Mutations in a nanobody against an XRE-family helix-turn-helix domain

The starting design is a 122-residue nanobody that sits against the helix-turn-helix domain of an XRE-family DNA-binding transcriptional regulator from Flavobacteriaceae. None of the binders described here has been made or assayed, so every structure and every effect on binding is a computed prediction.

Target sequence: MFFVDFCSMSRTRKNPIPEIVVLFGKRIKELRLERKMSQMDVGAALGIDRENIRKYEKGLQEPKLSTIIKFAELFEVDFEKLVSNS

Starting nanobody sequence: QVQLAESGGGLVQAGGSLRLSCAASGRDFDDVSMGWFRQAPGKERDFVAGILIRFGGTYYADSVKGRFTITRDNYKNTLYLQMDSLKPEDTAVYYCKGRVGDRYTGEKYTVWGQGTLVTVSS

This is the structural model for those sequences.
Amino acid sequence: MFFVDFCSMSRTRKNPIPEIVVLFGKRIKELRLERKMSQMDVGAALGIDRENIRKYEKGLQEPKLSTIIKFAELFEVDFEKLVSNS
Amino acid sequence: QVQLAESGGGLVQAGGSLRLSCAASGRDFDDVSMGWFRQAPGKERDFVAGILIRFGGTYYADSVKGRFTITRDNYKNTLYLQMDSLKPEDTAVYYCKGRVGDRYTGEKYTVWGQGTLVTVSS
Repeated sequence: MFFVDFCSMSRTRKNPIPEIVVLFGKRIKELRLERKMSQMDVGAALGIDRENIRKYEKGLQEPKLSTIIKFAELFEVDFEKLVSNS
Repeated sequence: QVQLAESGGGLVQAGGSLRLSCAASGRDFDDVSMGWFRQAPGKERDFVAGILIRFGGTYYADSVKGRFTITRDNYKNTLYLQMDSLKPEDTAVYYCKGRVGDRYTGEKYTVWGQGTLVTVSS
């Protein structure tokens, strides 16, 4: 089952998911839960499919700048709260 | 400075309807999200409904989903809350809330209206 293609692994390694994308997902999840909103509620408010909300929260998809702004407006937080390293 | 003024409250029978209005006035602000909150006697102020002005998305507390509808007339700069199928537990002072940004500093701040009383009799 486990076939490892050395050439594929060494030359085509995907870029690791940036830590800031993972932190963003964690922050929007925390903010959503503080406001007692479901992922569906956030999706409806932002015009974003619930599955994409799930992906953002898990750090599986990097948000566009416009998406980050939507979250900041919904949760009433400064943009930097969502994108800072700490 | 932004100011908010609510109107449309009153006494209504259970099962009835009311429409609240919130007129916003002022200059030099950007990116307003707005919402309705309510405070029953002896209770904390609770979220009812919100709207994102730029994107138009709406969201509601579970207790009012399907009965209340938040809308905004950007032309009149007025926020509305249509309240249908009212229940005695909807009795509260309803407050309009705005989240605005100072156009010059970019600082965000919250503005509240004075409130309008809604009484739902059984």

Residues are numbered sequentially along each chain, not by an antibody scheme. The nanobody's CDR2 lies across a helical face of the target: Leu52 packs against the target's Leu74, Arg54 forms a salt bridge with Glu73, Phe55 rests on Lys70 and Glu73, and Tyr59 covers Ala45, Leu74 and the loop residue Met37. From CDR3, Lys97 pairs with the target's Glu76, also in a loop, and Arg99 lies against it. In the framework, Lys65 forms a salt bridge with the target's Asp41, while Asp62 puts a like charge nearby.

Each mutant is built on and compared with the reference, meaning the best design so far. All mutations are in the nanobody.

1. Thr58Ser removes a methyl group from a CDR2 residue that only grazes the target's Ala44 and Ala45. Predicted affinity is essentially unchanged, and the starting design remains the reference. Serine makes the same glancing contact, which suggests that the methyl contributes little.

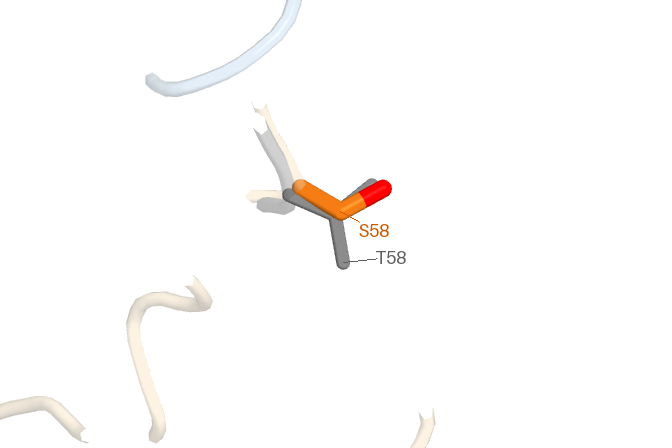
Thr58Ser, with the old side chain in gray and the new one in orange; target residues, blue in these close-ups, are too distant to be drawn here. The close-ups each come from a single predicted structure, whose polar contacts are dashed; some don't hold up in repeat predictions, and the text doesn't count them.

2. Arg99Tyr replaces the CDR3 arginine lying against the target's Glu76. The calculation favors this mutant, and it becomes the reference. Tyrosine keeps the packing and adds a hydrogen bond to the Glu76 backbone. The arginine had no salt bridge to lose, and a flat, less flexible ring probably makes a better surface for the glutamate to rest on.

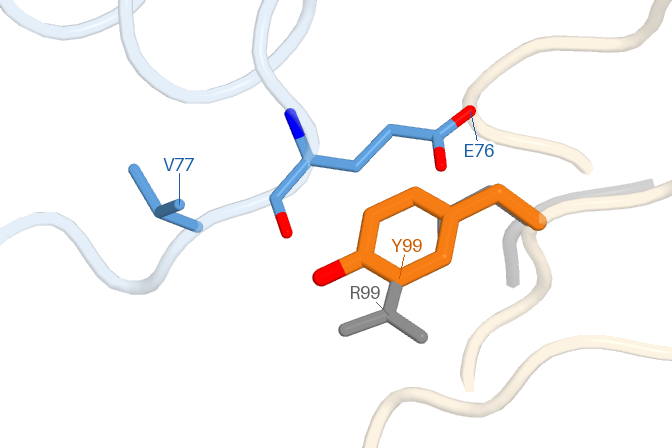
Arg99Tyr beside the target's Glu76 and Val77.

3. Leu52Asn puts an amide in CDR2 where leucine packs against the target's Glu73 and Leu74. Predicted affinity falls sharply, and the mutation is dropped. No reliable binding pose emerges. A likely reason is that asparagine, being polar, gives poorer cover to Leu74 and is costly to bury without hydrogen-bond partners.

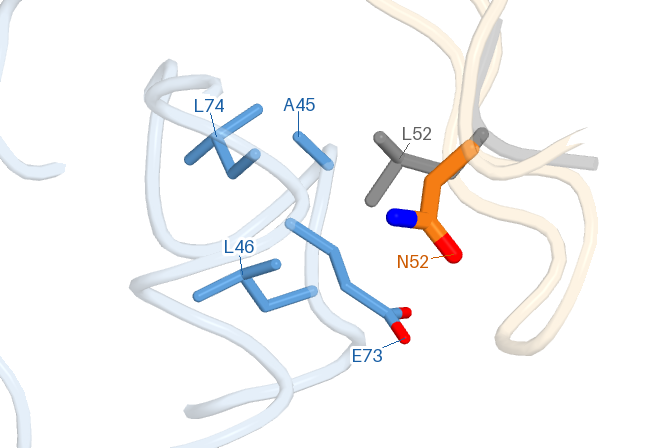
Leu52Asn with the target's Ala45, Leu46, Glu73 and Leu74.

4. Lys97Gln + Tyr99Glu changes two CDR3 residues at the target's Glu76: the lysine that forms a salt bridge with it and the tyrosine that packs on it and bonds to its backbone. The mutant ranks far lower, cannot be placed on the target with confidence, and is set aside. Removing a positive charge and adding a negative one probably turns attraction into repulsion, though this pair cannot show how much each mutation costs.

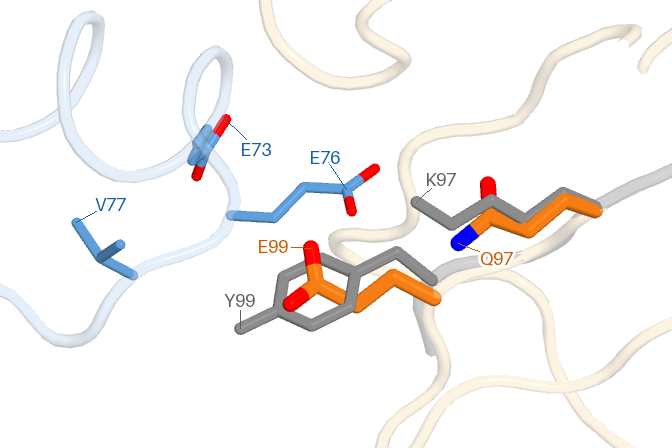
Lys97Gln + Tyr99Glu laid onto the reference pose, near the target's Glu73, Glu76 and Val77.

5. Phe55Trp enlarges the CDR2 ring that, in the current reference, rests on the target's Lys70. Predicted affinity rises, and Trp55 is carried forward alongside Tyr99. The indole packs against both Lys70 and Glu73 and forms a hydrogen bond with Glu73. Tryptophan seems suited to this spot because it offers a broad face to the aliphatic stems of these charged residues, plus an NH donor that phenylalanine lacks.

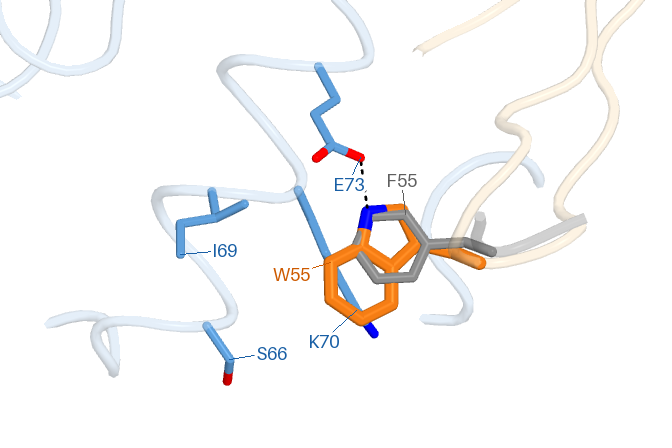
Phe55Trp among the target's Ser66, Ile69, Lys70 and Glu73.

6. Tyr99Gly removes the CDR3 side chain at a position that packs on the target's Glu76 and hydrogen-bonds to its backbone. This is strongly disfavored by the calculation, so tyrosine stays. The complex has no dependable pose. Glycine offers nothing to pack with, where both arginine and tyrosine did, and it may also loosen the loop.

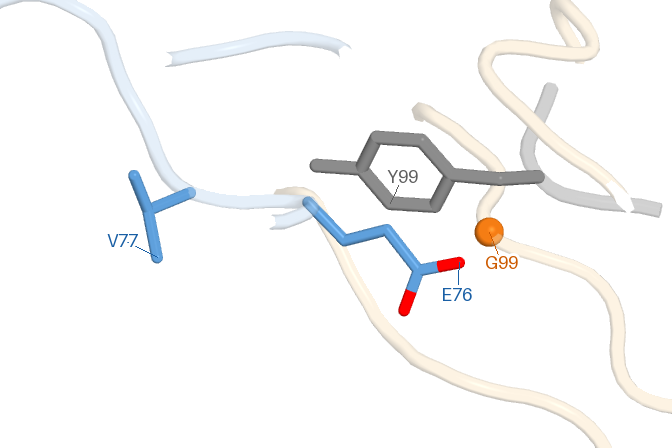
Tyr99Gly next to the target's Glu76 and Val77.

7. Phe29Tyr + Ser33Lys alters CDR1, where Phe29 has no lasting contact with the target and Ser33 forms a hydrogen bond with its Glu76. The pair ranks higher, and both mutations enter the reference. Lys33 packs against Glu76, forms a salt bridge with it and donates a hydrogen bond to the backbone of the target's Leu74, while Tyr29 stays out of contact. Elsewhere, Leu52 gains packing on the target's Ala45, and Tyr99 loses its bond to the Glu76 backbone. The contacts point to the lysine, whose reach and charge suit this acidic site, but neither mutation is tested alone.

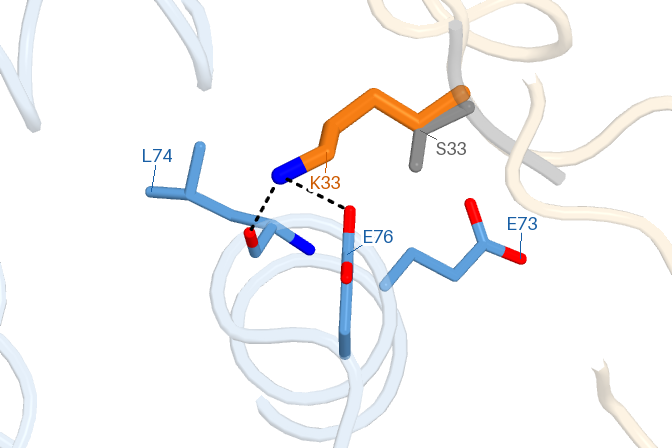
Ser33Lys with the target's Glu73, Leu74 and Glu76.

8. Arg54Gly + Tyr59His changes the CDR2 arginine paired with the target's Glu73 and the tyrosine covering its Met37, Ala45 and Leu74. A large drop in predicted affinity follows, and neither is kept. Gly54 makes no steady contact, His59 reaches Met37 and Ala45 but not Leu74, and Leu52 comes away from Ala45. The missing salt bridge and the reduced hydrophobic cover are both plausible causes, and they cannot be separated here.

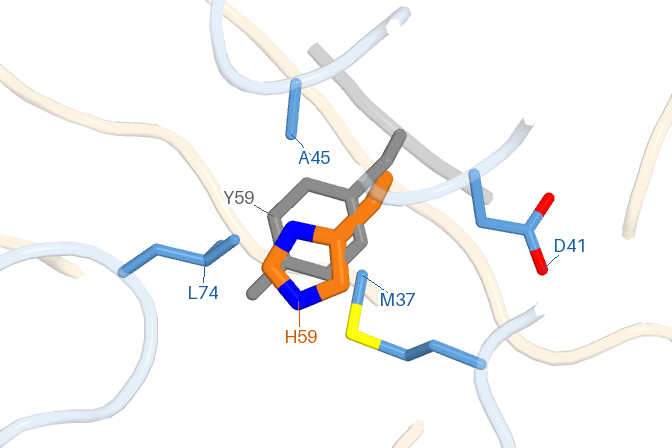
Tyr59His with the target's Met37, Asp41, Ala45 and Leu74.

9. Leu52Pro replaces the CDR2 leucine that now packs against the target's Ala45, Glu73 and Leu74. The mutant ranks far below the reference and is discarded. No convincing pose is found. Proline is nonpolar, but it lacks leucine's reach, and its constrained backbone may distort the loop that carries Arg54 and Trp55.

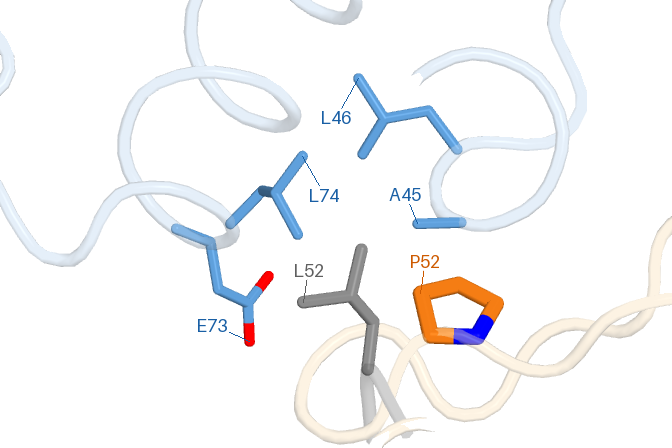
Leu52Pro facing the target's Ala45, Leu46, Glu73 and Leu74.

10. Gly57Asp adds an acidic side chain at a CDR2 position that just brushes the target's Ala44 and Ala45. Predicted affinity falls, so glycine is retained. Asp57 does form a salt bridge with the target's Lys70, Trp55 gains packing on Ser66 and Ile69, and Tyr99 recovers its bond to the Glu76 backbone. However, Leu52 loses Ala45 and Leu74, and Tyr59 loses Met37. The binder appears to shift, giving up hydrophobic packing that is worth more than the new contacts.

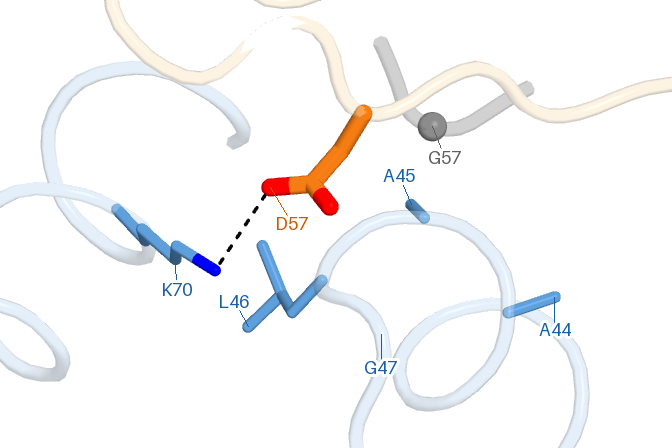
Gly57Asp near the target's Ala44, Ala45, Leu46, Gly47 and Lys70.

11. Leu52Ile swaps the CDR2 leucine on the target's Ala45, Glu73 and Leu74 for its isomer. The calculation disfavors the exchange, and leucine stays. Ile52 keeps only the contact with Leu74. Since size and hydrophobicity are much the same, shape is the likely cause: isoleucine branches next to the backbone, whereas leucine forks farther out and can span the patch.

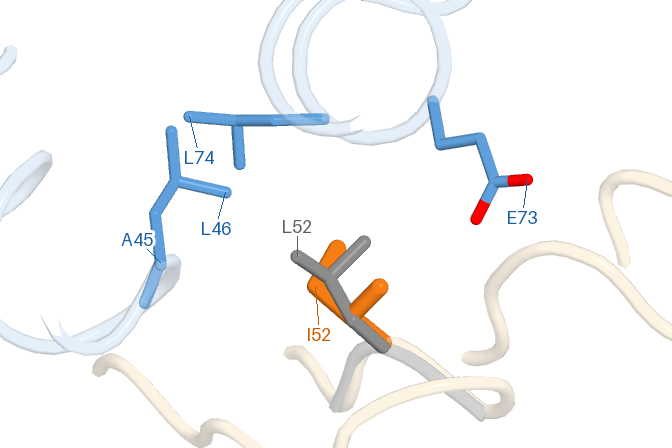
Leu52Ile with the target's Ala45, Leu46, Glu73 and Leu74.

12. Gly57Val places a branched, nonpolar side chain where CDR2 passes lightly over the target's Ala44 and Ala45. It ranks lower and is not adopted. Val57 packs on the target's Leu46, and Trp55 picks up Ser66 and Ile69, but Leu52 again loses Ala45 and Leu74, and Tyr59 loses Met37. That aspartate and valine bring the same losses suggests that displaced packing matters more than charge here.

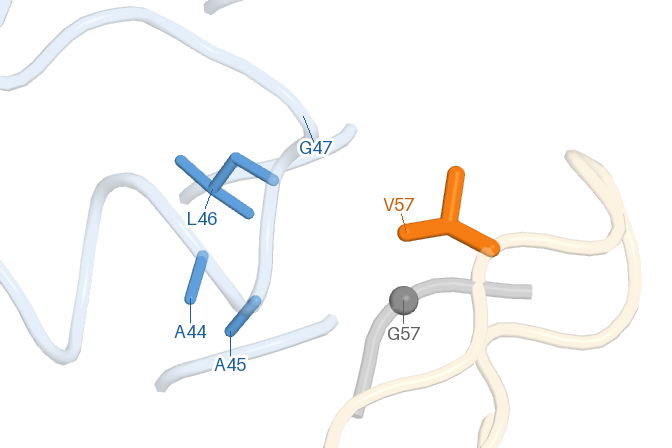
Gly57Val beside the target's Ala44, Ala45, Leu46 and Gly47.

13. Lys33Arg keeps a positive charge at the CDR1 position that packs and pairs with the target's Glu76 and bonds to the Leu74 backbone. Predicted affinity declines, leaving Lys33 in place. Arginine preserves these interactions and adds packing on Leu74, while Leu52 loses its contact with the target's Ala45. The bulkier guanidinium may nudge the binder out of position, but the contacts do not clearly explain the result.

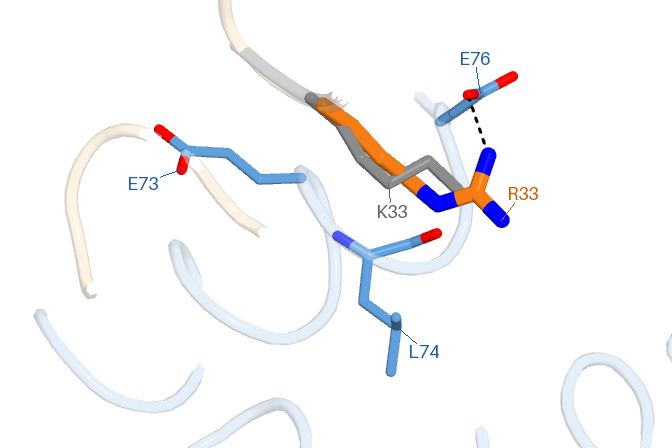
Lys33Arg with the target's Glu73, Leu74 and Glu76.

14. Thr58Phe + Tyr59Leu changes neighbors in CDR2: the threonine that skims the target's Ala44 and Ala45, and the tyrosine spread over Met37, Ala45 and Leu74. The calculation heavily disfavors the combination, and the reference stands. With no trustworthy pose, the cause is uncertain. Phenylalanine may be too bulky at 58, leucine may cover too little at 59, or both.

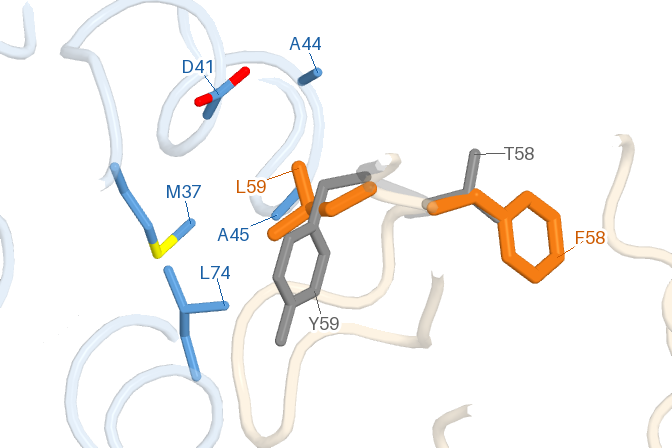
Thr58Phe + Tyr59Leu laid onto the reference pose, with the target's Met37, Asp41, Ala44, Ala45 and Leu74.

15. Tyr99Glu, this time alone, replaces the CDR3 ring packed against the target's Glu76. Predicted affinity falls steeply, and the mutation is rejected. Glu99 still lies against Glu76, bringing like charges together, and Leu52 loses the target's Ala45. Repulsion probably compounds the loss of the ring. This mutation is thus costly even with Lys97 present, so mutant 4 says little about the lysine itself.

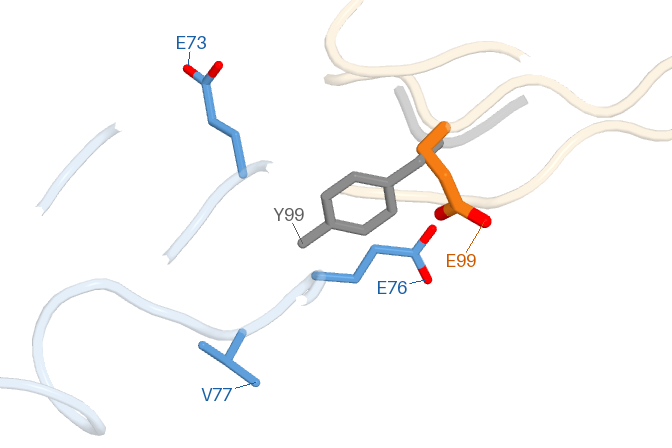
Tyr99Glu near the target's Glu73, Glu76 and Val77.

16. Arg54Val + Tyr99Ser replaces the CDR2 arginine paired with the target's Glu73 and the CDR3 tyrosine resting on Glu76. The mutant ranks much lower, and both original residues stay. Val54 has no persistent contact, and Ser99 forms a hydrogen bond with Glu76 but does not pack against it. That bond evidently cannot offset the loss of a salt bridge and a ring together, although the share of each is unknown.

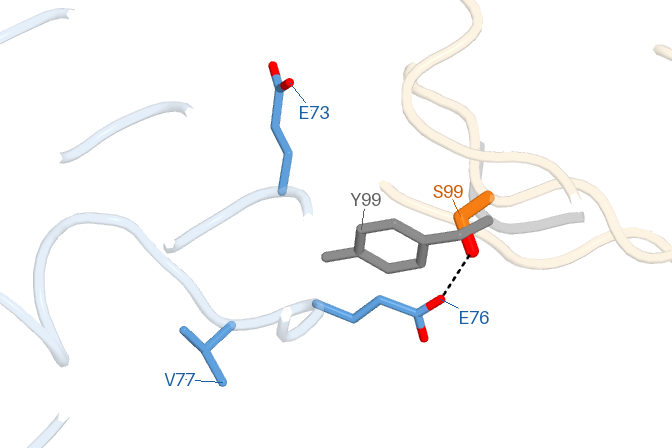
Tyr99Ser with the target's Glu73, Glu76 and Val77.

17. Tyr59Arg puts a long, charged side chain in place of the CDR2 ring on the target's Met37, Ala45 and Leu74. It is disfavored by the calculation and goes no further. Arg59 keeps Met37 and forms a hydrogen bond with the backbone of the target's Arg35, but it leaves Ala45 and Leu74, and Leu52 also loses Ala45. This nonpolar patch seems better served by a broad ring than by a polar contact at its edge.

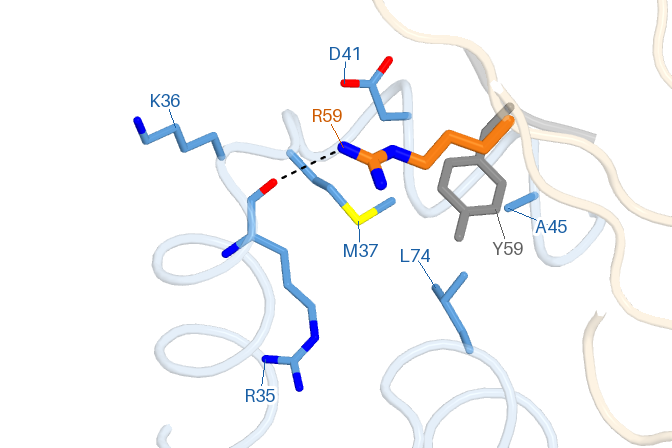
Tyr59Arg among the target's Arg35, Lys36, Met37, Asp41, Ala45 and Leu74.

18. Gly57Thr introduces a small hydroxyl-bearing side chain where CDR2 lightly meets the target's Ala44 and Ala45. The mutant ranks about level with the reference, which keeps glycine. Thr57 forms a hydrogen bond with the Ala45 backbone, and Trp55 gains Ser66 and Ile69. Leu52 loses Ala45, but its contact with Leu74 survives, as does that of Tyr59 with Met37. Threonine is close to valine in shape, so its hydroxyl may be what lets it fit with less disturbance.

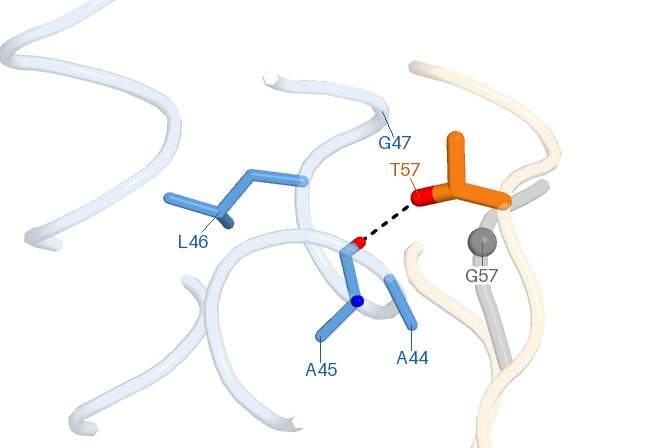
Gly57Thr with the target's Ala44, Ala45, Leu46 and Gly47.

19. Leu52Tyr + Thr58Val changes the CDR2 leucine on the target's Ala45, Glu73 and Leu74 and the threonine grazing Ala44 and Ala45. Predicted affinity falls a long way, and neither mutation is kept. Tyr52 packs on Ala45, Leu46, Lys70 and Glu73 and hydrogen-bonds to Glu73, but no longer touches Leu74. Trp55 loses its own bond to Glu73, while Lys33 gains packing on Leu74 and Tyr99 on Glu73. Val58 remains marginal, so the larger ring at 52 is the likelier cause, though it is not tested alone.

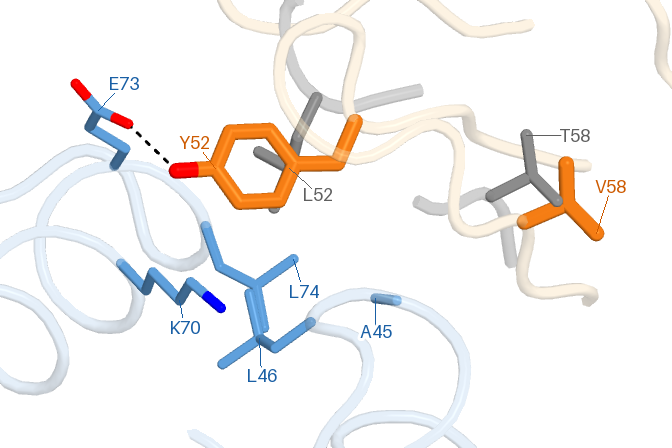
Leu52Tyr + Thr58Val with the target's Ala45, Leu46, Lys70, Glu73 and Leu74.

The best design overall is mutant 7, which carries Phe29Tyr + Ser33Lys + Phe55Trp + Arg99Tyr. It ranks far higher than the starting design, and its interface is predicted with confidence.

Final nanobody sequence: QVQLAESGGGLVQAGGSLRLSCAASGRDYDDVKMGWFRQAPGKERDFVAGILIRWGGTYYADSVKGRFTITRDNYKNTLYLQMDSLKPEDTAVYYCKGYVGDRYTGEKYTVWGQGTLVTVSS

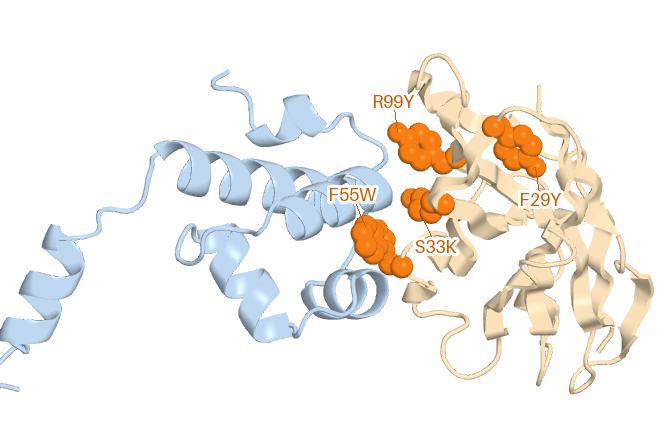
The final complex, with the target in pale blue, the nanobody in pale orange and the side chains that differ from the start as orange spheres.

The predictions favor a binder that covers the target's nonpolar patch of Met37, Ala45 and Leu74 with well-fitted side chains. Leucine at nanobody position 52 and tyrosine at 59 do this best among the residues tried. Even isoleucine ranks lower at 52, and asparagine and proline far lower. At position 55, tryptophan is preferred to phenylalanine, resting on the target's Lys70 and bonding to Glu73.

Around the target's Glu73 and Glu76, the calculation favors a mix of positive charge and packing. Lys33 and Lys97 pair with Glu76 while Tyr99 lies against it, and Arg54 pairs with Glu73 while Val32 packs on it. Lysine is preferred to arginine at 33, and tyrosine to arginine at 99. Arg54 and Lys97 look worth keeping, although they are only changed together with other residues. The salt bridge from Lys65 to the target's Asp41 and the nearby like charge of Asp62 remain untested.

The predictions argue against glutamate or glycine at 99, and against aspartate or valine at 57, where glycine and threonine are about equal. Position 58 accepts serine as readily as threonine. Above all, they disfavor adding a hydrogen bond or salt bridge at the expense of the packing that Leu52 and Tyr59 make on the target's Leu74 and Met37.